A methionine in a surface loop, flanked by a proline and an alanine, lay at the middle of the site on the PUA domain of rat NIP7, a 60S ribosome subunit biogenesis protein. The binder was a nanobody, numbered here sequentially along its chain. All structures and effects on binding were computed, not measured.

Target sequence: KYKVWIKPGAEQSFLYGNHVLKSGLGRITENTSQYQGVVVYSMADVPLGFGVAAKSTQDCRKVDPMAIVVFHQADIG

Starting nanobody: QVQLVESGGALVQPGGSLRLSCAASGFTSPISALRWYRQAPGKEREWVAGMAVFDGDTSYEDSVKGRFTISRDDARNTVYLQMNSLKPEDTAVYYCNVNTILEYWGQGTQVTVSS

Co-folded model of the target and the binder:
Amino acid sequence: KYKVWIKPGAEQSFLYGNHVLKSGLGRITENTSQYQGVVVYSMADVPLGFGVAAKSTQDCRKVDPMAIVVFHQADIG
Amino acid sequence: QVQLVESGGALVQPGGSLRLSCAASGFTSPISALRWYRQAPGKEREWVAGMAVFDGDTSYEDSVKGRFTISRDDARNTVYLQMNSLKPEDTAVYYCNVNTILEYWGQGTQVTVSS
């Protein structure tokens, strides 16, 4: 239900178990709360794994490019 | 006991250069990002520069682009901020920030740019 799409440059980092930084965030579903479970997709709508929102949707707009926005939980890699 | 120790802050004239250092130790979790912030008197702390650890990608606040460079030395566990073409507006306490699952802050180092 809650989803995050990450940019191509962030896909390999996520698949190696790294958290997603703001600079790698493409889209996030509206009204995602901090610590909400999310499915992580590529910008081409390919599911990559699961994570936890480190920031709410609103806060994702405010943070610096190197802030963590999604904590990695699991991936297909 | 995570420690971040900044050094290199000084009084310099406009147009001058400084290199700030941040020595990092005691981390047990993987580091995701390295960042520099600054806070001028009476203002909120603002982000200046950052580096993603995985691929070394860097990003800068617009007012410092082309003048400041973030870098690191993995062998020494040290983060640097090279500051060139300094302006009075760059006067601030500069803070090193390291982001794992938690954020860690240094004590700050004072940079003063004054004629």

At the start, the nanobody's A33, R35 and A52 surrounded that methionine, M66. R35 also formed a salt bridge with target D64, which framework Y37 and W47 contacted too. Binder F54 rested on target S13 and Y16, while S32 and N99 met target I68.

The first round tried I31P in CDR1, which was predicted to strengthen binding and entered the working design. Neither residue made lasting contact with the target, but binder N99 gained a hydrogen bond to the M66 backbone. Proline may have helped indirectly by restricting the loop's shape.

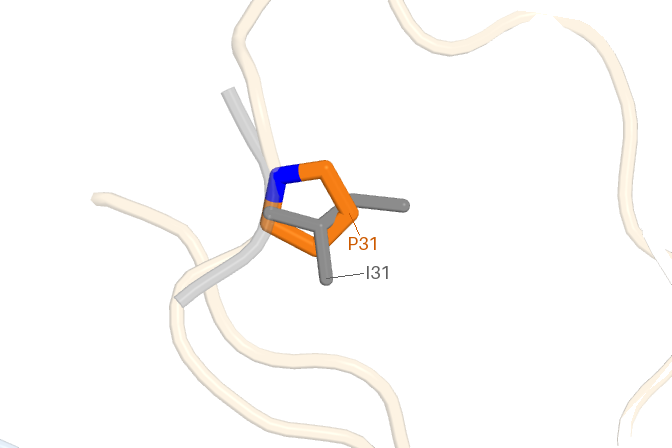
I31P, with the old side chain gray and the new orange; target residues, blue in other close-ups, are too distant to appear. Each close-up shows one of several predicted models, with close polar atoms joined by dashes; the discussion ignores those that don't recur across predictions.

N99L, in CDR3, was computed to be strongly unfavorable. The asparagine had hydrogen-bonded to the target's M66 backbone and leaned on I68, whereas the mutant could not be placed reliably. Leucine is similar in size but has no polar group, so losing that bond was a plausible cause.

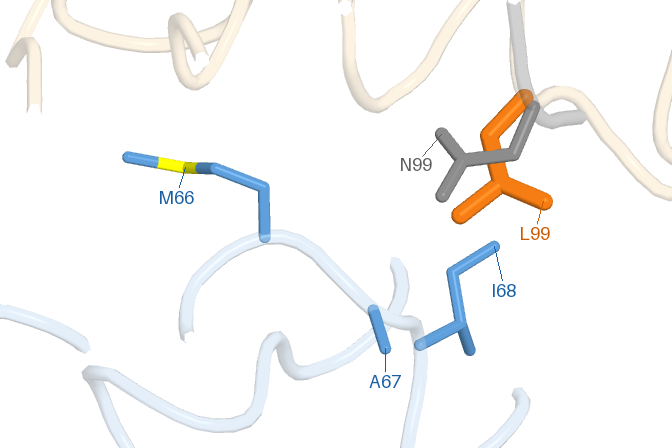
N99L overlaid on the earlier pose, with target M66, A67 and I68.

With S59R in CDR2, predicted affinity was higher, and the mutation was kept. Serine had touched only target P65, while arginine reached M66 as well, perhaps because its long side chain could cover more of the loop.

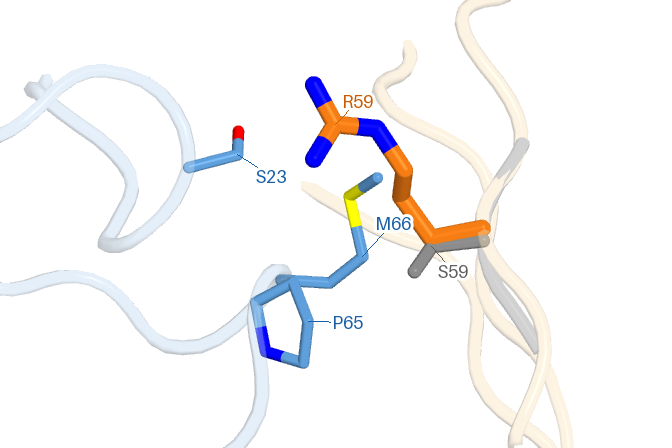
S59R beside target S23, P65 and M66.

The CDR2 pair G50D and A52G made a much poorer predicted binder. G50 had grazed target M66 and A52 had packed against it, but no dependable binding mode remained. Either a charge near the methionine or the loss of alanine's methyl group could have been responsible.

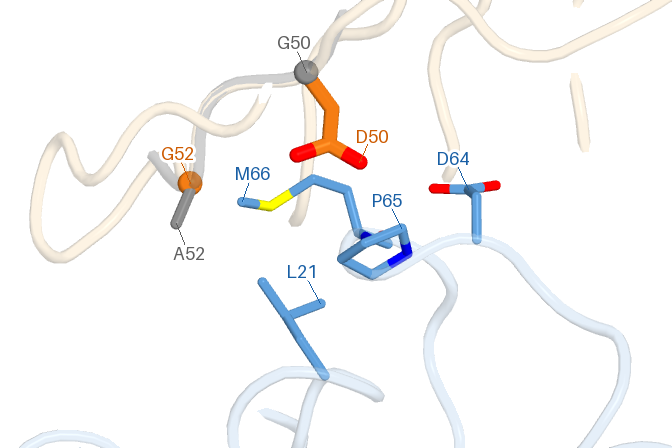
G50D and A52G overlaid on the earlier pose, with target L21, D64, P65 and M66.

N99H left predicted affinity about the same, so asparagine stayed. Histidine packed against target A67 and I68 and hydrogen-bonded to the backbone of I68 instead of M66. One backbone partner apparently served as well as the other.

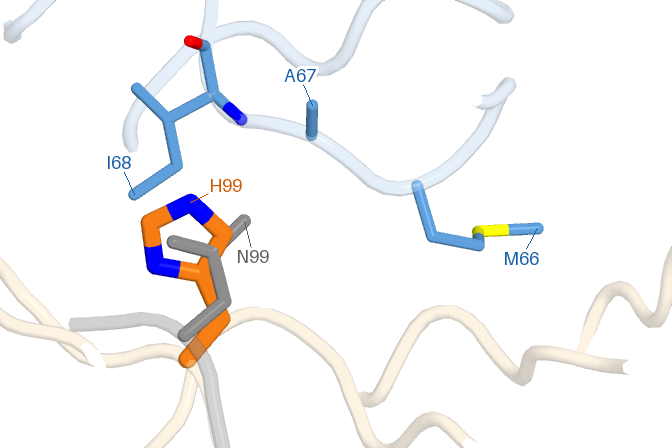
N99H beside target M66, A67 and I68.

N99L was then tried on the design carrying R59, and was again predicted to weaken binding greatly. This time leucine settled against target A67 and I68, but it made no backbone hydrogen bond, and binder A33 lost a contact with target L21. Histidine had packed against the same residues without penalty, which suggested that the hydrogen bond made the difference.

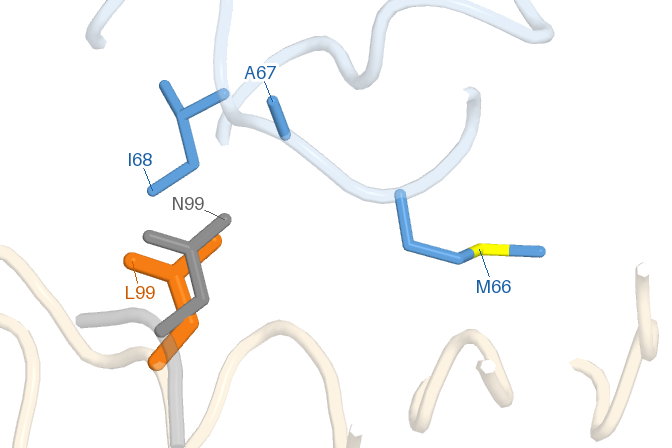
N99L with target M66, A67 and I68.

Combining R35F in CDR1 with A52T in CDR2 gave far lower predicted affinity. Both original residues had touched target M66, and the mutant had no trustworthy placement. Phenylalanine could not replace the salt bridge to target D64, and branched threonine may have crowded the methionine, though the round did not separate these effects.

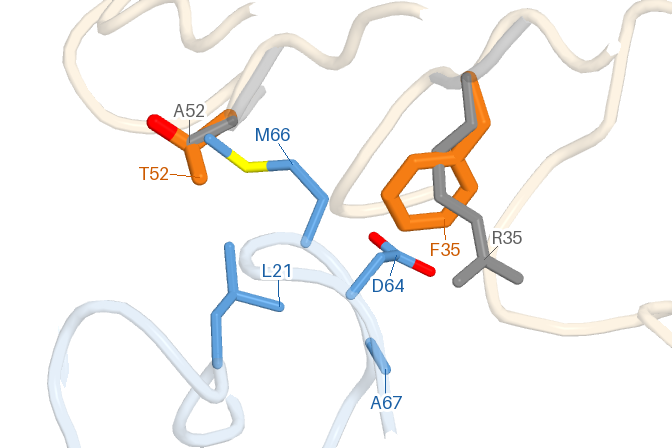
R35F and A52T overlaid on the earlier pose, with target L21, D64, M66 and A67.

F54R, in CDR2, was computed to be unfavorable. In the working design the phenyl ring lay across target Q12, S13, Y16 and N18. Arginine retained only Y16 and N18, and binder A33 lost touch with target L21. A flat ring seemed to cover this largely helical patch better than a flexible, charged chain.

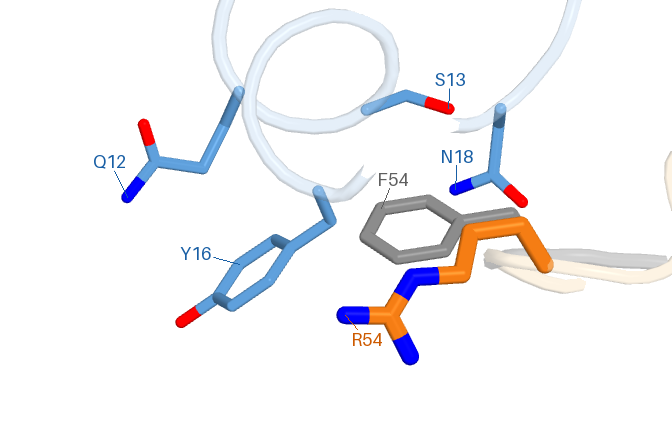
F54R beside target Q12, S13, Y16 and N18.

The next round paired A33L with R35M in CDR1 and was predicted to weaken binding severely. A33 had fitted against target L21 and M66, and R35 had paired with target D64, but the mutant yielded no convincing complex. Leucine's bulk, methionine's lack of charge, or both may have been at fault.

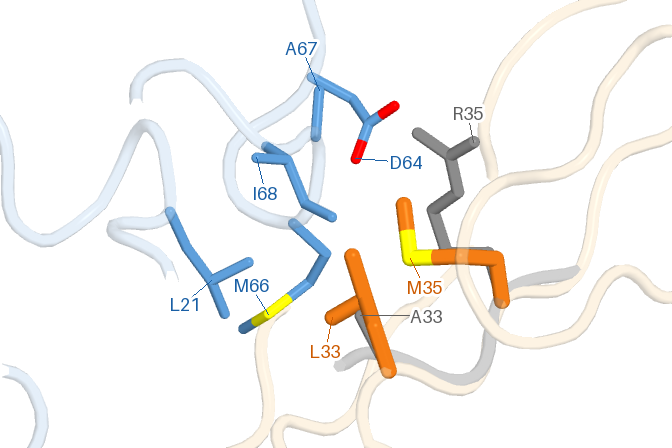
A33L and R35M overlaid on the earlier pose, with target L21, D64, M66, A67 and I68.

R59F produced a much poorer predicted binder. Phenylalanine preserved the packing against target P65 and M66 and even added S23, so the contacts did not explain the drop.

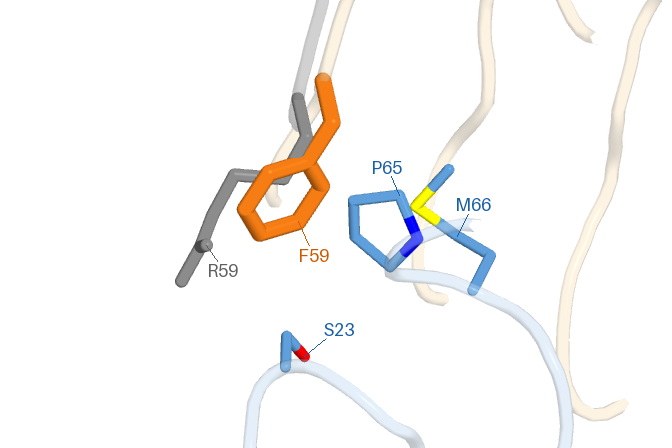
R59F beside target S23, P65 and M66.

Together, D57Y in CDR2 and N99E in CDR3 were computed to be highly unfavorable. D57 had only brushed target M66, while N99 had bonded to its backbone, and the mutant's position on the target was uncertain. Charged glutamate cannot donate a hydrogen bond as asparagine and histidine can, which may have mattered, but the bulky tyrosine could also have contributed.

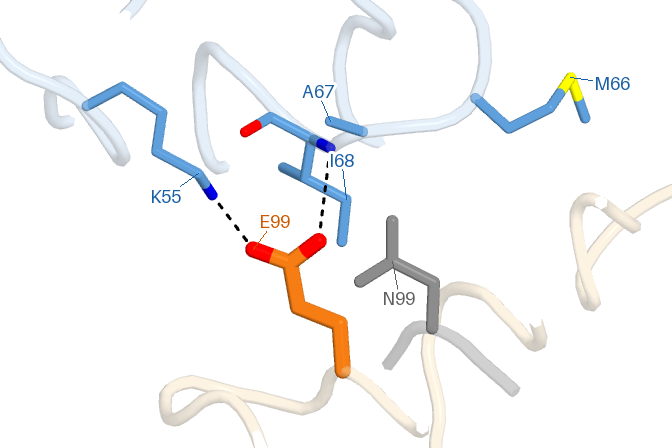
N99E with target K55, M66, A67 and I68.

Predicted affinity was far lower with F54N and R59I, both in CDR2. Asparagine traded the ring's broad packing for a hydrogen bond to target S13, while isoleucine still touched target P65 and M66. The lost packing was a likely cost, although R59F had shown that replacing the arginine could hurt even with its contacts intact.

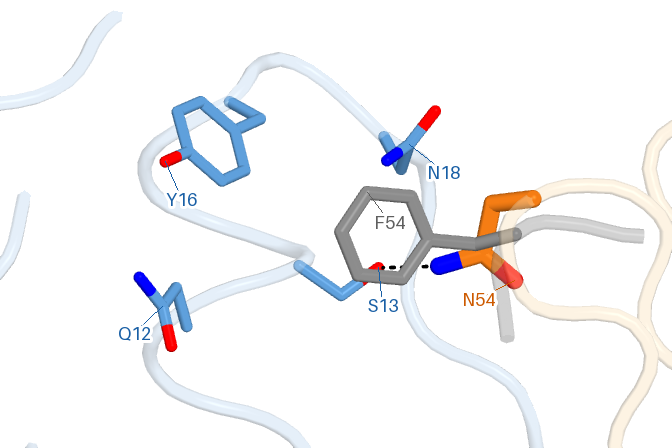
F54N beside target Q12, S13, Y16 and N18.

F54L on its own was predicted to weaken binding. Of the target patch that phenylalanine had covered, leucine reached only S13. Hydrophobicity alone thus appeared insufficient, and the ring's breadth probably counted.

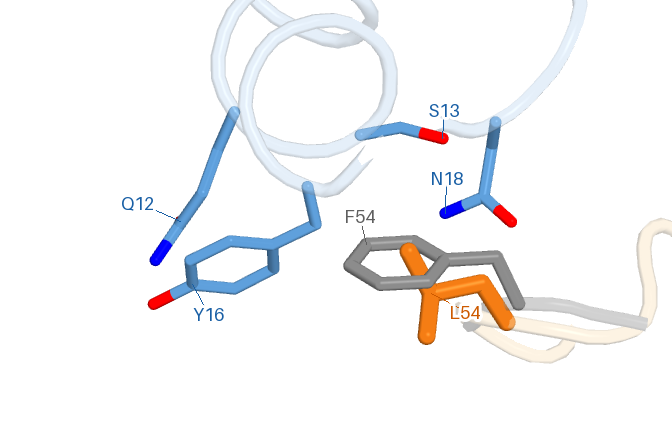
F54L beside target Q12, S13, Y16 and N18.

For R59H, predicted affinity was much lower. Histidine met target P65 and M66 just as arginine had, so again the contacts offered no explanation. Arginine's charge or flexibility might have supplied something that neither ring could.

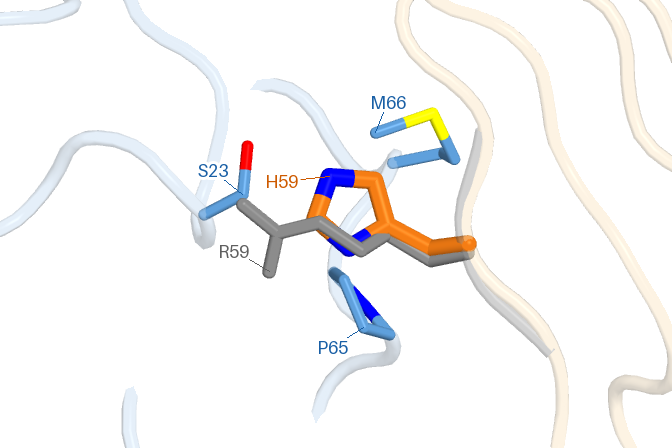
R59H with target S23, P65 and M66.

M51L, in CDR2, was computed to be essentially neutral and was not carried forward. Both side chains only skimmed target M66, consistent with a minor role at the interface.

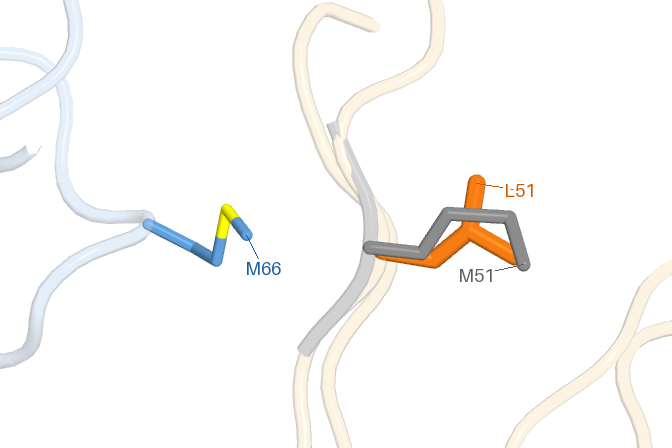
M51L near target M66.

S29E and A33S, both in CDR1, gave a better predicted binder, which became the working design. Position 29 had no stable target contact before or after. S33 preserved alanine's packing against target L21 and M66 and added a hydrogen bond to the M66 backbone. Meanwhile, binder N99 moved its hydrogen bond from M66 to the backbone of target I68, and binder D57 came to rest against M66. The small hydroxyl group was the more obvious source of the gain, but neither mutation was tested alone.

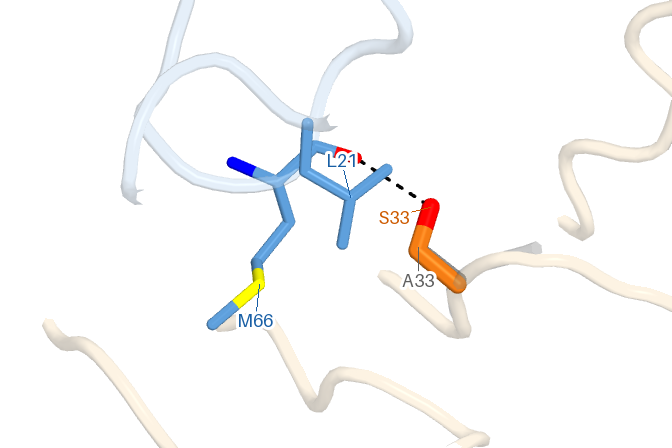
A33S beside target L21 and M66.

S33I was predicted to weaken binding sharply, so serine stayed. Where serine had nestled against target L21 and M66, isoleucine left no reliably modelled complex. Its branched side chain lacked the hydroxyl and was probably too large for the space, in keeping with the earlier pair containing A33L.

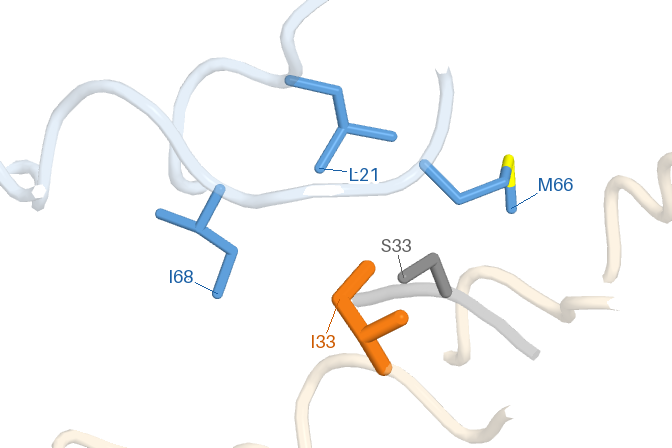
S33I overlaid on the earlier pose, with target L21, M66 and I68.

The best design overall carried S29E, I31P, A33S and S59R. It was a far better predicted binder than the starting nanobody, and its interface was modelled with confidence.

Final nanobody: QVQLVESGGALVQPGGSLRLSCAASGFTEPPSSLRWYRQAPGKEREWVAGMAVFDGDTRYEDSVKGRFTISRDDARNTVYLQMNSLKPEDTAVYYCNVNTILEYWGQGTQVTVSS

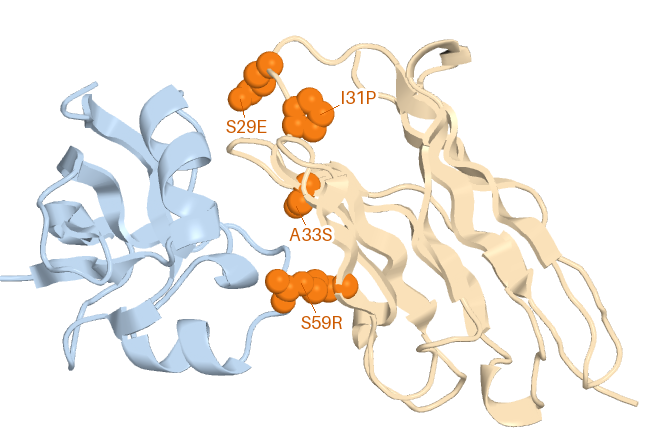
The whole final complex, with the target pale blue, the binder pale orange and side chains that differ from the start as orange spheres.

The predictions favored a binder that enclosed the target's M66 and hydrogen-bonded to the backbone of its loop. That meant small residues at binder positions 33 and 52, with serine at 33 adding a backbone bond, and a hydrogen-bond donor, asparagine or histidine, at 99. Phenylalanine was preferred at 54 against the target's helix, arginine at 59 over target P65 and M66, and proline at 31 outside the contact surface. Binder R35, Y37 and W47 held target D64, while S32 and I101 covered target I68 and F71, although none of these binder positions was tested alone.

The predictions argued against isoleucine at 33, leucine at 99, leucine or arginine at 54, and rings at 59. Replacing R35 or A52, or putting an acid at 50 or 99, also looked risky, though that evidence came only from paired mutations.